Mutations in a nanobody against a Mucilaginibacter lipoprotein

The target is a lipoprotein from Mucilaginibacter, with the sequence: MKTTLKPNTLFTALLVALSFAVASCKKDKNAKEAEGIIMNTGTPAADGCGWLIQMNNVMYSPDNLPASFMQDSMQVKVTYNTLTTRFSCGMIAGNGFPQIHLTNIRKK

The starting nanobody, numbered sequentially and not by an antibody scheme, is: QVQLVESGGGLVRTGGSLRLSCAASGSVFSIFLAKWYRQAPGLQREWIATIVRSRAKTYASSVEGRFTGSRENEETVYLYLNNLEPEDTAVYYCEVFNEYSLQFYWGQGTQVTVSS

Computed backbone of the complex, before any changes:
Amino acid sequence: MKTTLKPNTLFTALLVALSFAVASCKKDKNAKEAEGIIMNTGTPAADGCGWLIQMNNVMYSPDNLPASFMQDSMQVKVTYNTLTTRFSCGMIAGNGFPQIHLTNIRKK
Amino acid sequence: QVQLVESGGGLVRTGGSLRLSCAASGSVFSIFLAKWYRQAPGLQREWIATIVRSRAKTYASSVEGRFTGSRENEETVYLYLNNLEPEDTAVYYCEVFNEYSLQFYWGQGTQVTVSS
Repeated sequence: MKTTLKPNTLFTALLVALSFAVASCKKDKNAKEAEGIIMNTGTPAADGCGWLIQMNNVMYSPDNLPASFMQDSMQVKVTYNTLTTRFSCGMIAGNGFPQIHLTNIRKK
Repeated sequence: QVQLVESGGGLVRTGGSLRLSCAASGSVFSIFLAKWYRQAPGLQREWIATIVRSRAKTYASSVEGRFTGSRENEETVYLYLNNLEPEDTAVYYCEVFNEYSLQFYWGQGTQVTVSS
């Protein structure tokens, strides 16, 4: 009985509300919170892997890092979901970086 | 076992220069990214530079134009400290990300002392 999907209107309002840093009440029990450091690793053409977030001892690839947070070494607090995908980048061993989807991000 | 060792610190006069080295040894190692930090007595650790194998380099505003990082090879990075001031006195640490193990490693630090 899945009747409570709230649509695109909340998505549009979220874009407007970014300047207020308002916490979304989405009731996401699987969301994780962590402190992180934004990392500019350079473009793939320069043998980089783009924008990553270091959280503890792990590098994550966010699929939706906002442009306003694209500043190397910025300390942030994030709320995120772990994705099942990994970001494969030429020189990185294994399947690449674990991917995440940000539901909130703010400067620490 | 992987060892990460900073070296090249020492005592230098104001306006002097030093080259710090951060070298990995042991297991197969390739530095994807290196960060330099420093910690002065009684203060919090401060990020100062990031060097990526893609040759991207970024610096804290407090050292930009005076400090230059470089990646010598897969296992070694340098930080060149120029126009040193007494406020640069600190223990300098490197943190590196090994692209083979997908882990970060820290060194034990190297002391830099700048006399007036």

All structures and effects on binding described here are computed estimates, and none has been measured.

The first candidate has methionine in place of Phe32 in CDR1 and phenylalanine in place of Arg53 in CDR2, and its predicted binding is about the same as that of the starting sequence. Met32 keeps contact with the target's Thr41 and Cys49 and trades Ile92 for Phe97 on that surface. Arg53 only grazes the target, and Phe53 makes no lasting contact. The starting design remains the parent sequence, the best so far and the one from which each candidate is made.

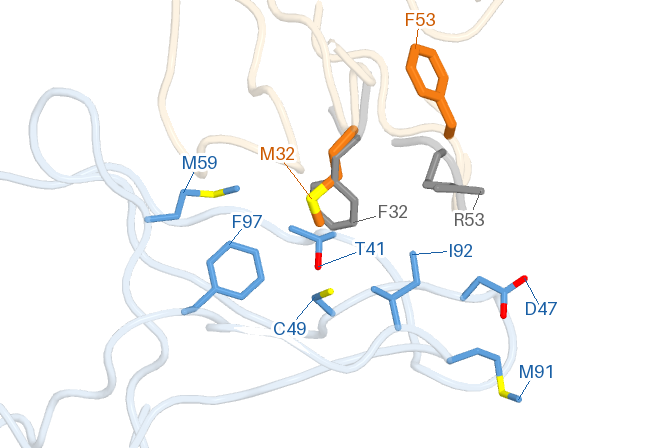
Met32 and Phe53 near the target's Thr41, Asp47, Cys49 and Ile92, with old side chains in gray, new ones in orange and target residues in blue. Each close-up shows one of several predicted models, with close polar atoms joined by dashes; the text goes by what most predictions agree on, which may be fewer bonds.

Tyrosine in place of Phe104, in CDR3, makes predicted binding much weaker. Phe104 rests against the target's Gln54, Asn57 and Met59, whereas the variant has no reliably modelled complex. The site may lack room or a partner for the added hydroxyl.

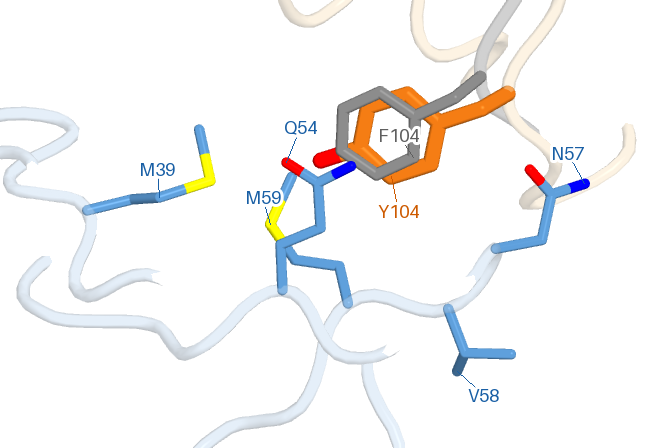
Tyrosine in place of Phe104, beside the target's Gln54, Asn57 and Met59.

With threonine in place of Glu95 and alanine in place of Gln103, both in CDR3, predicted affinity falls sharply. In the parent sequence, Glu95 hydrogen-bonds to the target's Gln54 and Gln103 only brushes its Asn57. The candidate cannot be placed with confidence. Losing the Glu95 bond is a plausible cause, but the mutations are not tested separately.

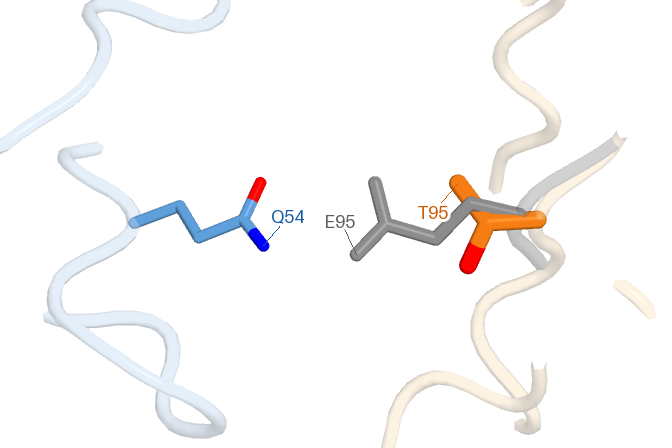
Threonine in place of Glu95 near the target's Gln54, with the variant laid onto the parent's pose.

Leucine in place of Phe104 brings a large predicted loss. Again no dependable binding arrangement emerges. Leucine is hydrophobic but smaller and branched, so this result and the tyrosine one suggest that the patch around the target's Met59 needs a flat, wholly nonpolar ring.

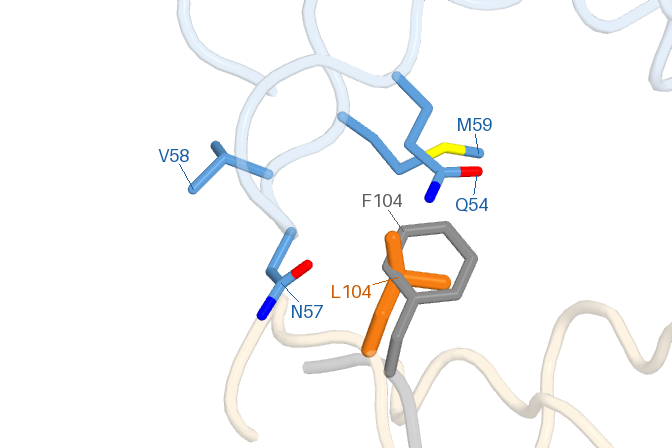
Leucine in place of Phe104, beside the target's Gln54, Asn57 and Met59.

A candidate with leucine in place of Phe32 is predicted to bind more weakly. Of the target's Thr41, Cys49 and Ile92, leucine reaches only Cys49, and a new salt bridge from the binder's Arg53 to the target's Asp47 does not compensate. Phenylalanine and methionine both extend farther, which probably helps them span this site.

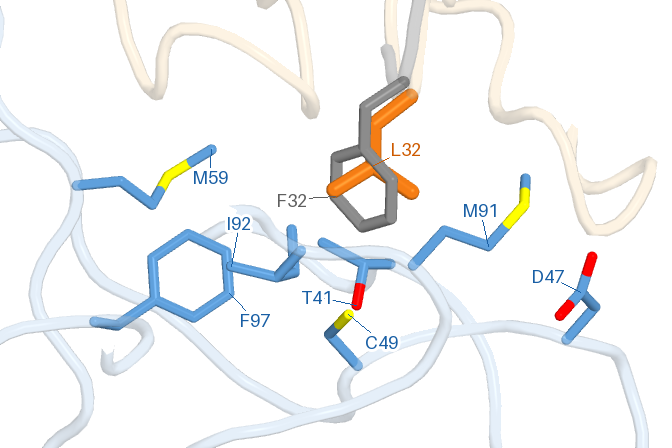
Leucine in place of Phe32, among the target's Thr41, Cys49 and Ile92.

Isoleucine in place of Val52, in CDR2, leaves predicted affinity essentially unchanged. Both side chains lean on the target's Thr41, so the extra carbon finds no new partner. The hydrogen bond from the binder's Thr58 to the target's Asp72 disappears at no evident cost.

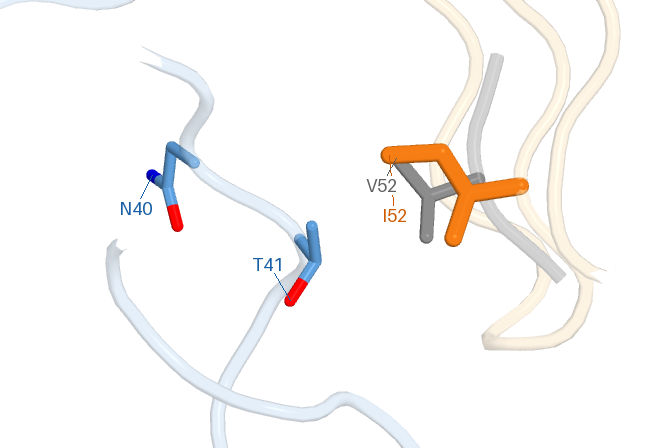
Isoleucine in place of Val52, next to the target's Asn40 and Thr41.

With glutamate in place of Arg53, predicted binding holds steady. Arginine lightly touches the target's Asp47 and Met91, and glutamate only Met91. Tolerance of a charge reversal suggests that this side chain contributes little here.

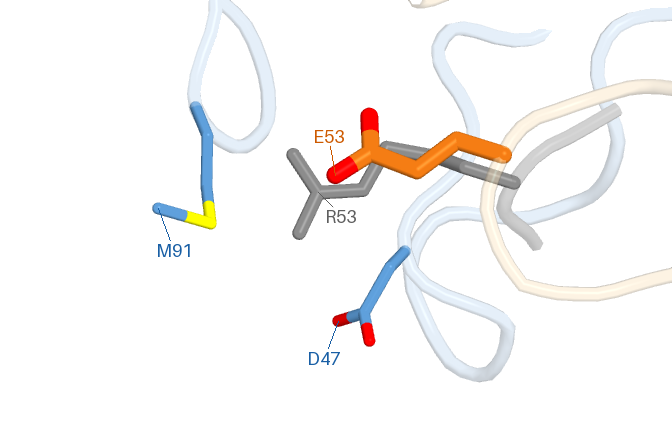
Glutamate in place of Arg53, near the target's Asp47 and Met91.

Phenylalanine in place of Leu33, in CDR1, gives a predicted loss. The ring keeps leucine's contact with the target's Met59 and adds Met39, while the binder's Phe104 gains the target's Val58. These added contacts do not explain the result, though crowding is possible.

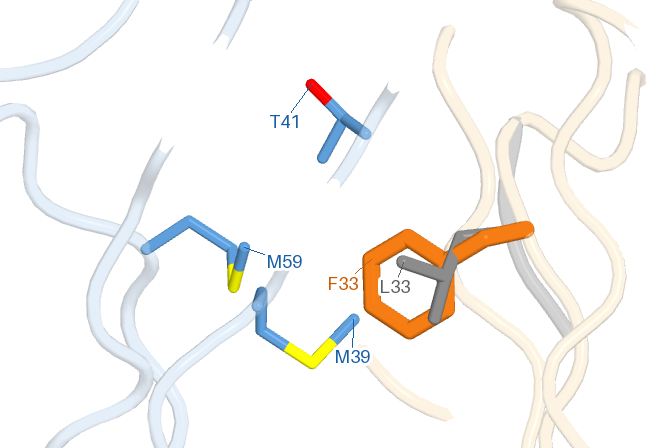
Phenylalanine in place of Leu33, beside the target's Met39 and Met59.

Alanine in place of Arg53 makes no appreciable difference to predicted affinity. The faint contacts with the target's Asp47 and Met91 vanish, and the binder's Gln103 gains a hydrogen bond to the target's Asn57. Position 53 again appears peripheral. None of the mutations so far is kept.

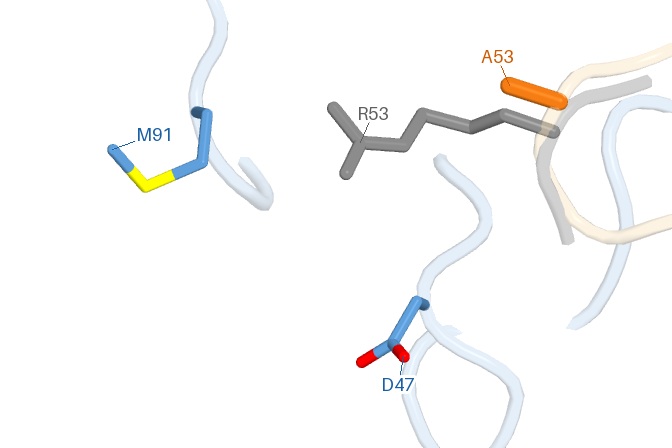
Alanine in place of Arg53, near the target's Asp47 and Met91.

The next candidate has leucine in place of Ser54 in CDR2 and arginine in place of Glu99 in CDR3, and predicted binding is stronger. Leu54 gives up serine's hydrogen bond to the target's Thr41 backbone and its contacts with Ala46 and Asp47. Arg99 keeps glutamate's contact with the target's Met91 and its backbone pairing with Ala93, and adds contact with Ile92 and a hydrogen bond to the Met91 backbone. Unlike glutamate, arginine can donate to a backbone carbonyl. Nearby, the binder's Leu102 meets the target's Ile92, and Gln103 and the Phe104 backbone bond to the target's Asn57. The new contacts center on CDR3, but neither mutation is isolated. This candidate becomes the parent sequence.

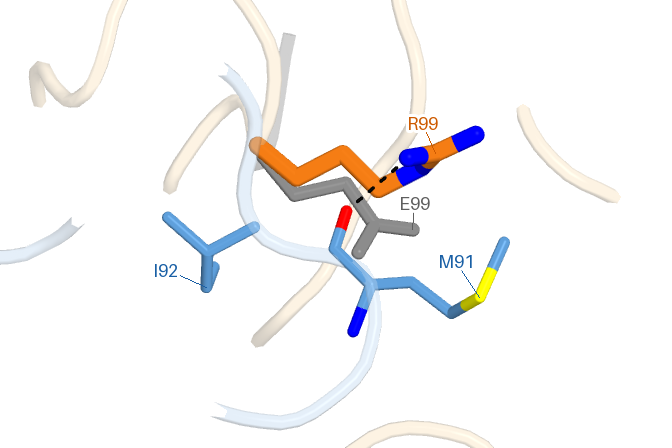
Arginine in place of Glu99, beside the target's Met91 and Ile92.

With serine restored in place of Leu54 and glycine in place of Arg55, also in CDR2, predicted binding is about level with the new parent sequence. Ser54 touches the target's Ala46, and neither residue at position 55 holds a contact. The binder's Lys35 and Gln103 lose hydrogen bonds to the target's Gln54 and Asn57, respectively. Leu54 thus looks dispensable, pointing indirectly to Arg99 for the preceding gain. The parent sequence is retained.

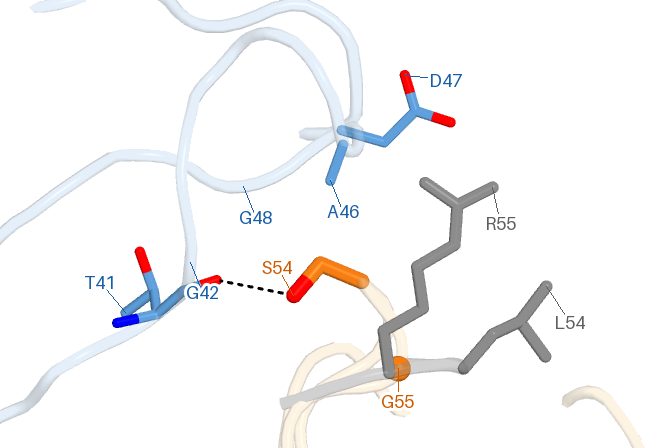
Serine in place of Leu54 and glycine in place of Arg55 near the target's Ala46 and Asp47, with the old binder laid onto the new pose.

Predicted affinity falls with tyrosine in place of Arg99. Tyrosine still lies against the target's Ile92 but loses the Met91 contact and the hydrogen bonds to the Met91 and Ala93 backbones. A long, flexible donor seems to suit this loop better than a rigid ring.

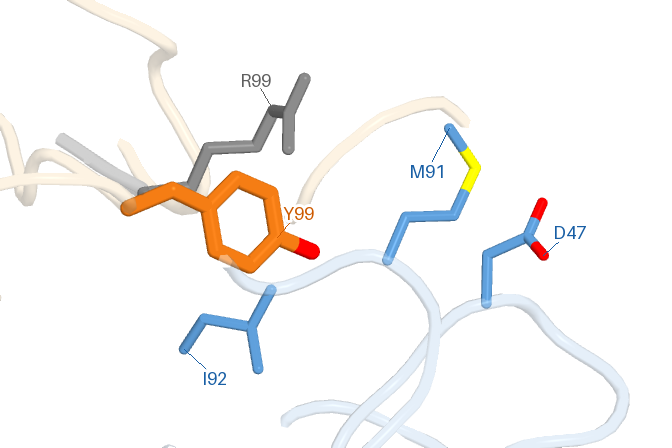
Tyrosine in place of Arg99, near the target's Met91 and Ile92.

Leucine in place of Gln103 yields a predicted gain. Glutamine's hydrogen bond to the target's Asn57 gives way to slight contact with Asn57 and Val58, and the binder's Arg99 loses its bond to the target's Met91 backbone. The contacts do not account for the improvement. Leu103 is carried forward.

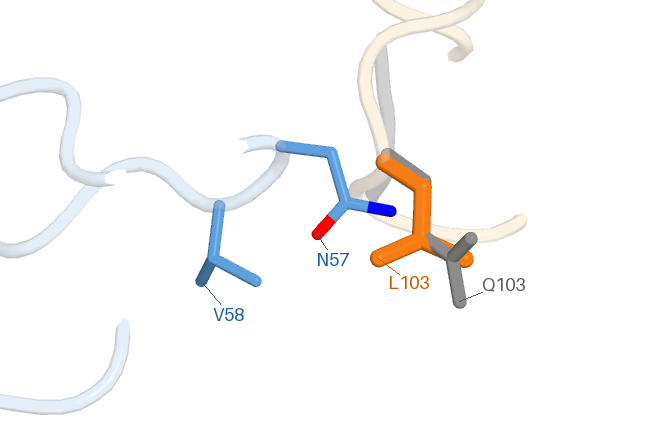
Leucine in place of Gln103, beside the target's Asn57 and Val58.

The candidate with lysine in place of Val52 is predicted to bind more tightly. Valine only rests against the target's Thr41, whereas lysine hydrogen-bonds to the Asn40 backbone and forms a salt bridge with Asp72. Its length and charge apparently reach partners unavailable to valine or isoleucine. The binder's Phe32 and Arg53 also settle against the target's Gly48 and Asp47, respectively, and Arg99 recovers its backbone partner. Lys52 joins the parent sequence.

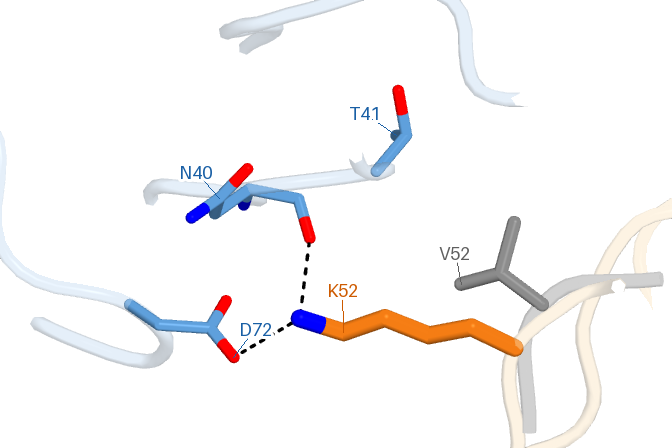
Lysine in place of Val52, with the target's Asn40, Thr41 and Asp72.

Serine in place of Lys52, together with tryptophan in place of Arg53, makes predicted binding weaker. Ser52 loses both of lysine's polar links and finds no replacement, while Trp53 keeps the target's Met91 but leaves Asp47. The earlier tolerance at position 53 makes the lysine the likelier cause, although the pair is not separated.

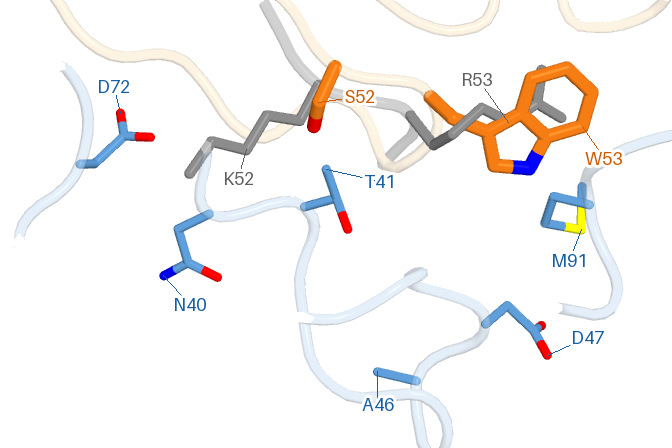
Serine in place of Lys52 and tryptophan in place of Arg53, near the target's Asn40, Asp47, Asp72 and Met91.

With histidine in place of Phe32, predicted affinity falls steeply. Phe32 by now touches the target's Thr41, Gly48, Cys49, Met59, Met91 and Ile92. Histidine keeps only Met91 and turns to Asp47, hydrogen-bonding to its backbone. A smaller, polar ring seems a poor match for this largely nonpolar site, even though the binder's Arg53 gains a salt bridge to the same aspartate.

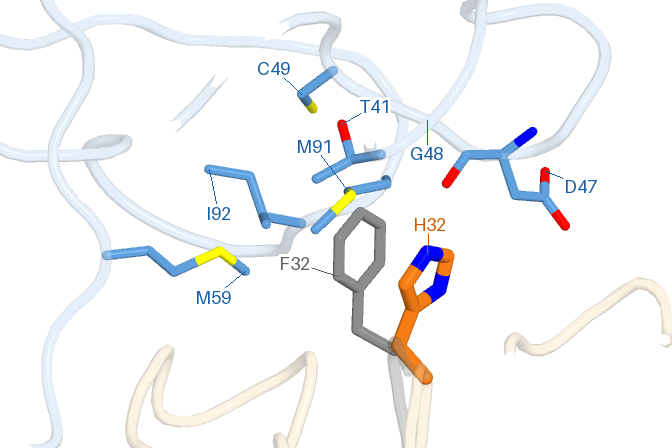
Histidine in place of Phe32, among the target's Asp47, Cys49, Met91 and Ile92.

A candidate with leucine in place of Arg99 and isoleucine in place of Phe104 is predicted to bind far more weakly. No trustworthy complex is obtained. The mutations remove the arginine that engages the target's Met91 and Ile92 and the ring that covers its Gln54, Asn57 and Met59. Earlier replacements of each were unfavorable, so both may contribute.

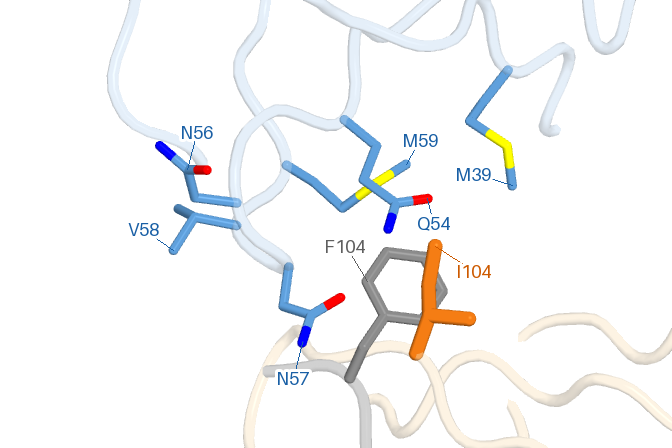
Isoleucine in place of Phe104, beside the target's Gln54, Asn57 and Met59.

Valine in place of the binder's Phe97, in CDR3, produces a large predicted loss. Valine still meets the target's Met59 but no longer reaches the target's own Phe97. The binder's Leu102 picks up that contact, yet apparently cannot substitute for the meeting of two aromatic rings.

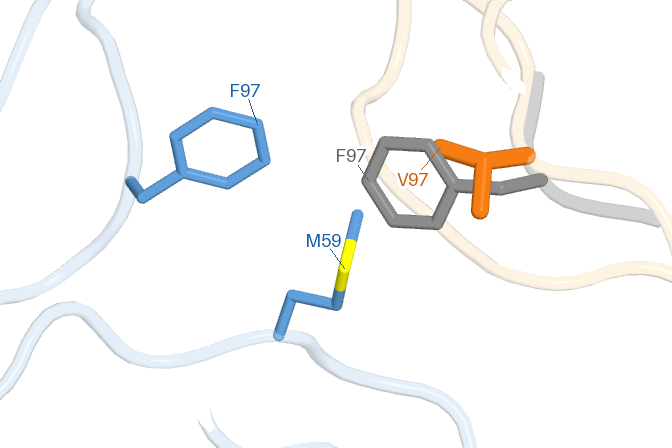
Valine in place of the binder's Phe97, near the target's Met59 and Phe97.

With isoleucine in place of Lys52 and tyrosine in place of Arg53, predicted binding is weaker. Ile52 lies against the target's Thr41 without the links to Asn40 and Asp72, and Tyr53 keeps Met91 but loses Asp47. The binder's Leu54 also leaves the target's Ala46 and Asp47, although Arg55 gains a bond to the Ala46 backbone. The result again fits a preference for lysine at position 52, without isolating it.

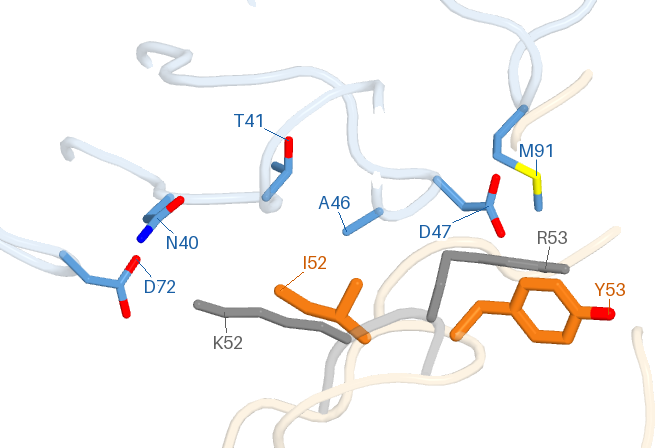
Isoleucine in place of Lys52 and tyrosine in place of Arg53, near the target's Asn40, Thr41, Asp47 and Asp72.

The best design carries Lys52, Leu54, Arg99 and Leu103. Its interface is confidently modelled, and it is predicted to bind much more tightly than the starting nanobody. Its sequence is: QVQLVESGGGLVRTGGSLRLSCAASGSVFSIFLAKWYRQAPGLQREWIATIKRLRAKTYASSVEGRFTGSRENEETVYLYLNNLEPEDTAVYYCEVFNRYSLLFYWGQGTQVTVSS

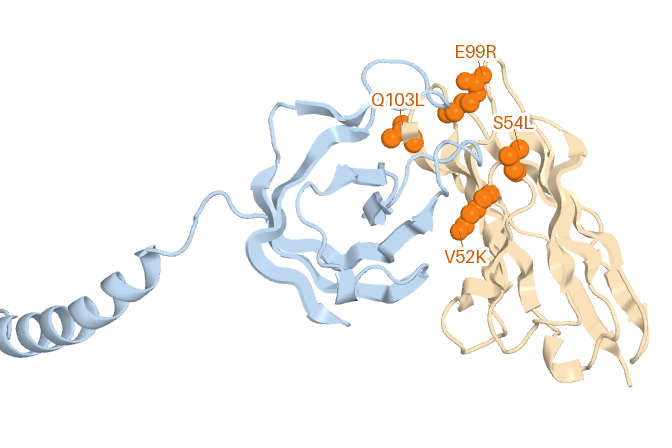
The final complex, with the target in pale blue, the binder in pale orange and side chains that differ from the start as orange spheres.

Against this target, the predictions favor a binder with phenylalanines at positions 32, 97 and 104, covering the surface around the target's Met59, Cys49, Ile92 and Phe97. Around that core they favor long, positively charged side chains: Lys52 for the target's Asp72 and Asn40 backbone, and Arg99 for its Met91 and Ile92. Glu95, which like the binder's Lys35 bonds to the target's Gln54, is probably worth keeping. Leucine is preferred to glutamine at 103 for reasons that remain unclear, and positions 53 to 55 appear more permissive. The predictions argue against branched aliphatic or more polar replacements for the core phenylalanines, even the single hydroxyl of tyrosine at 104, and against phenylalanine at 33 or tyrosine at 99.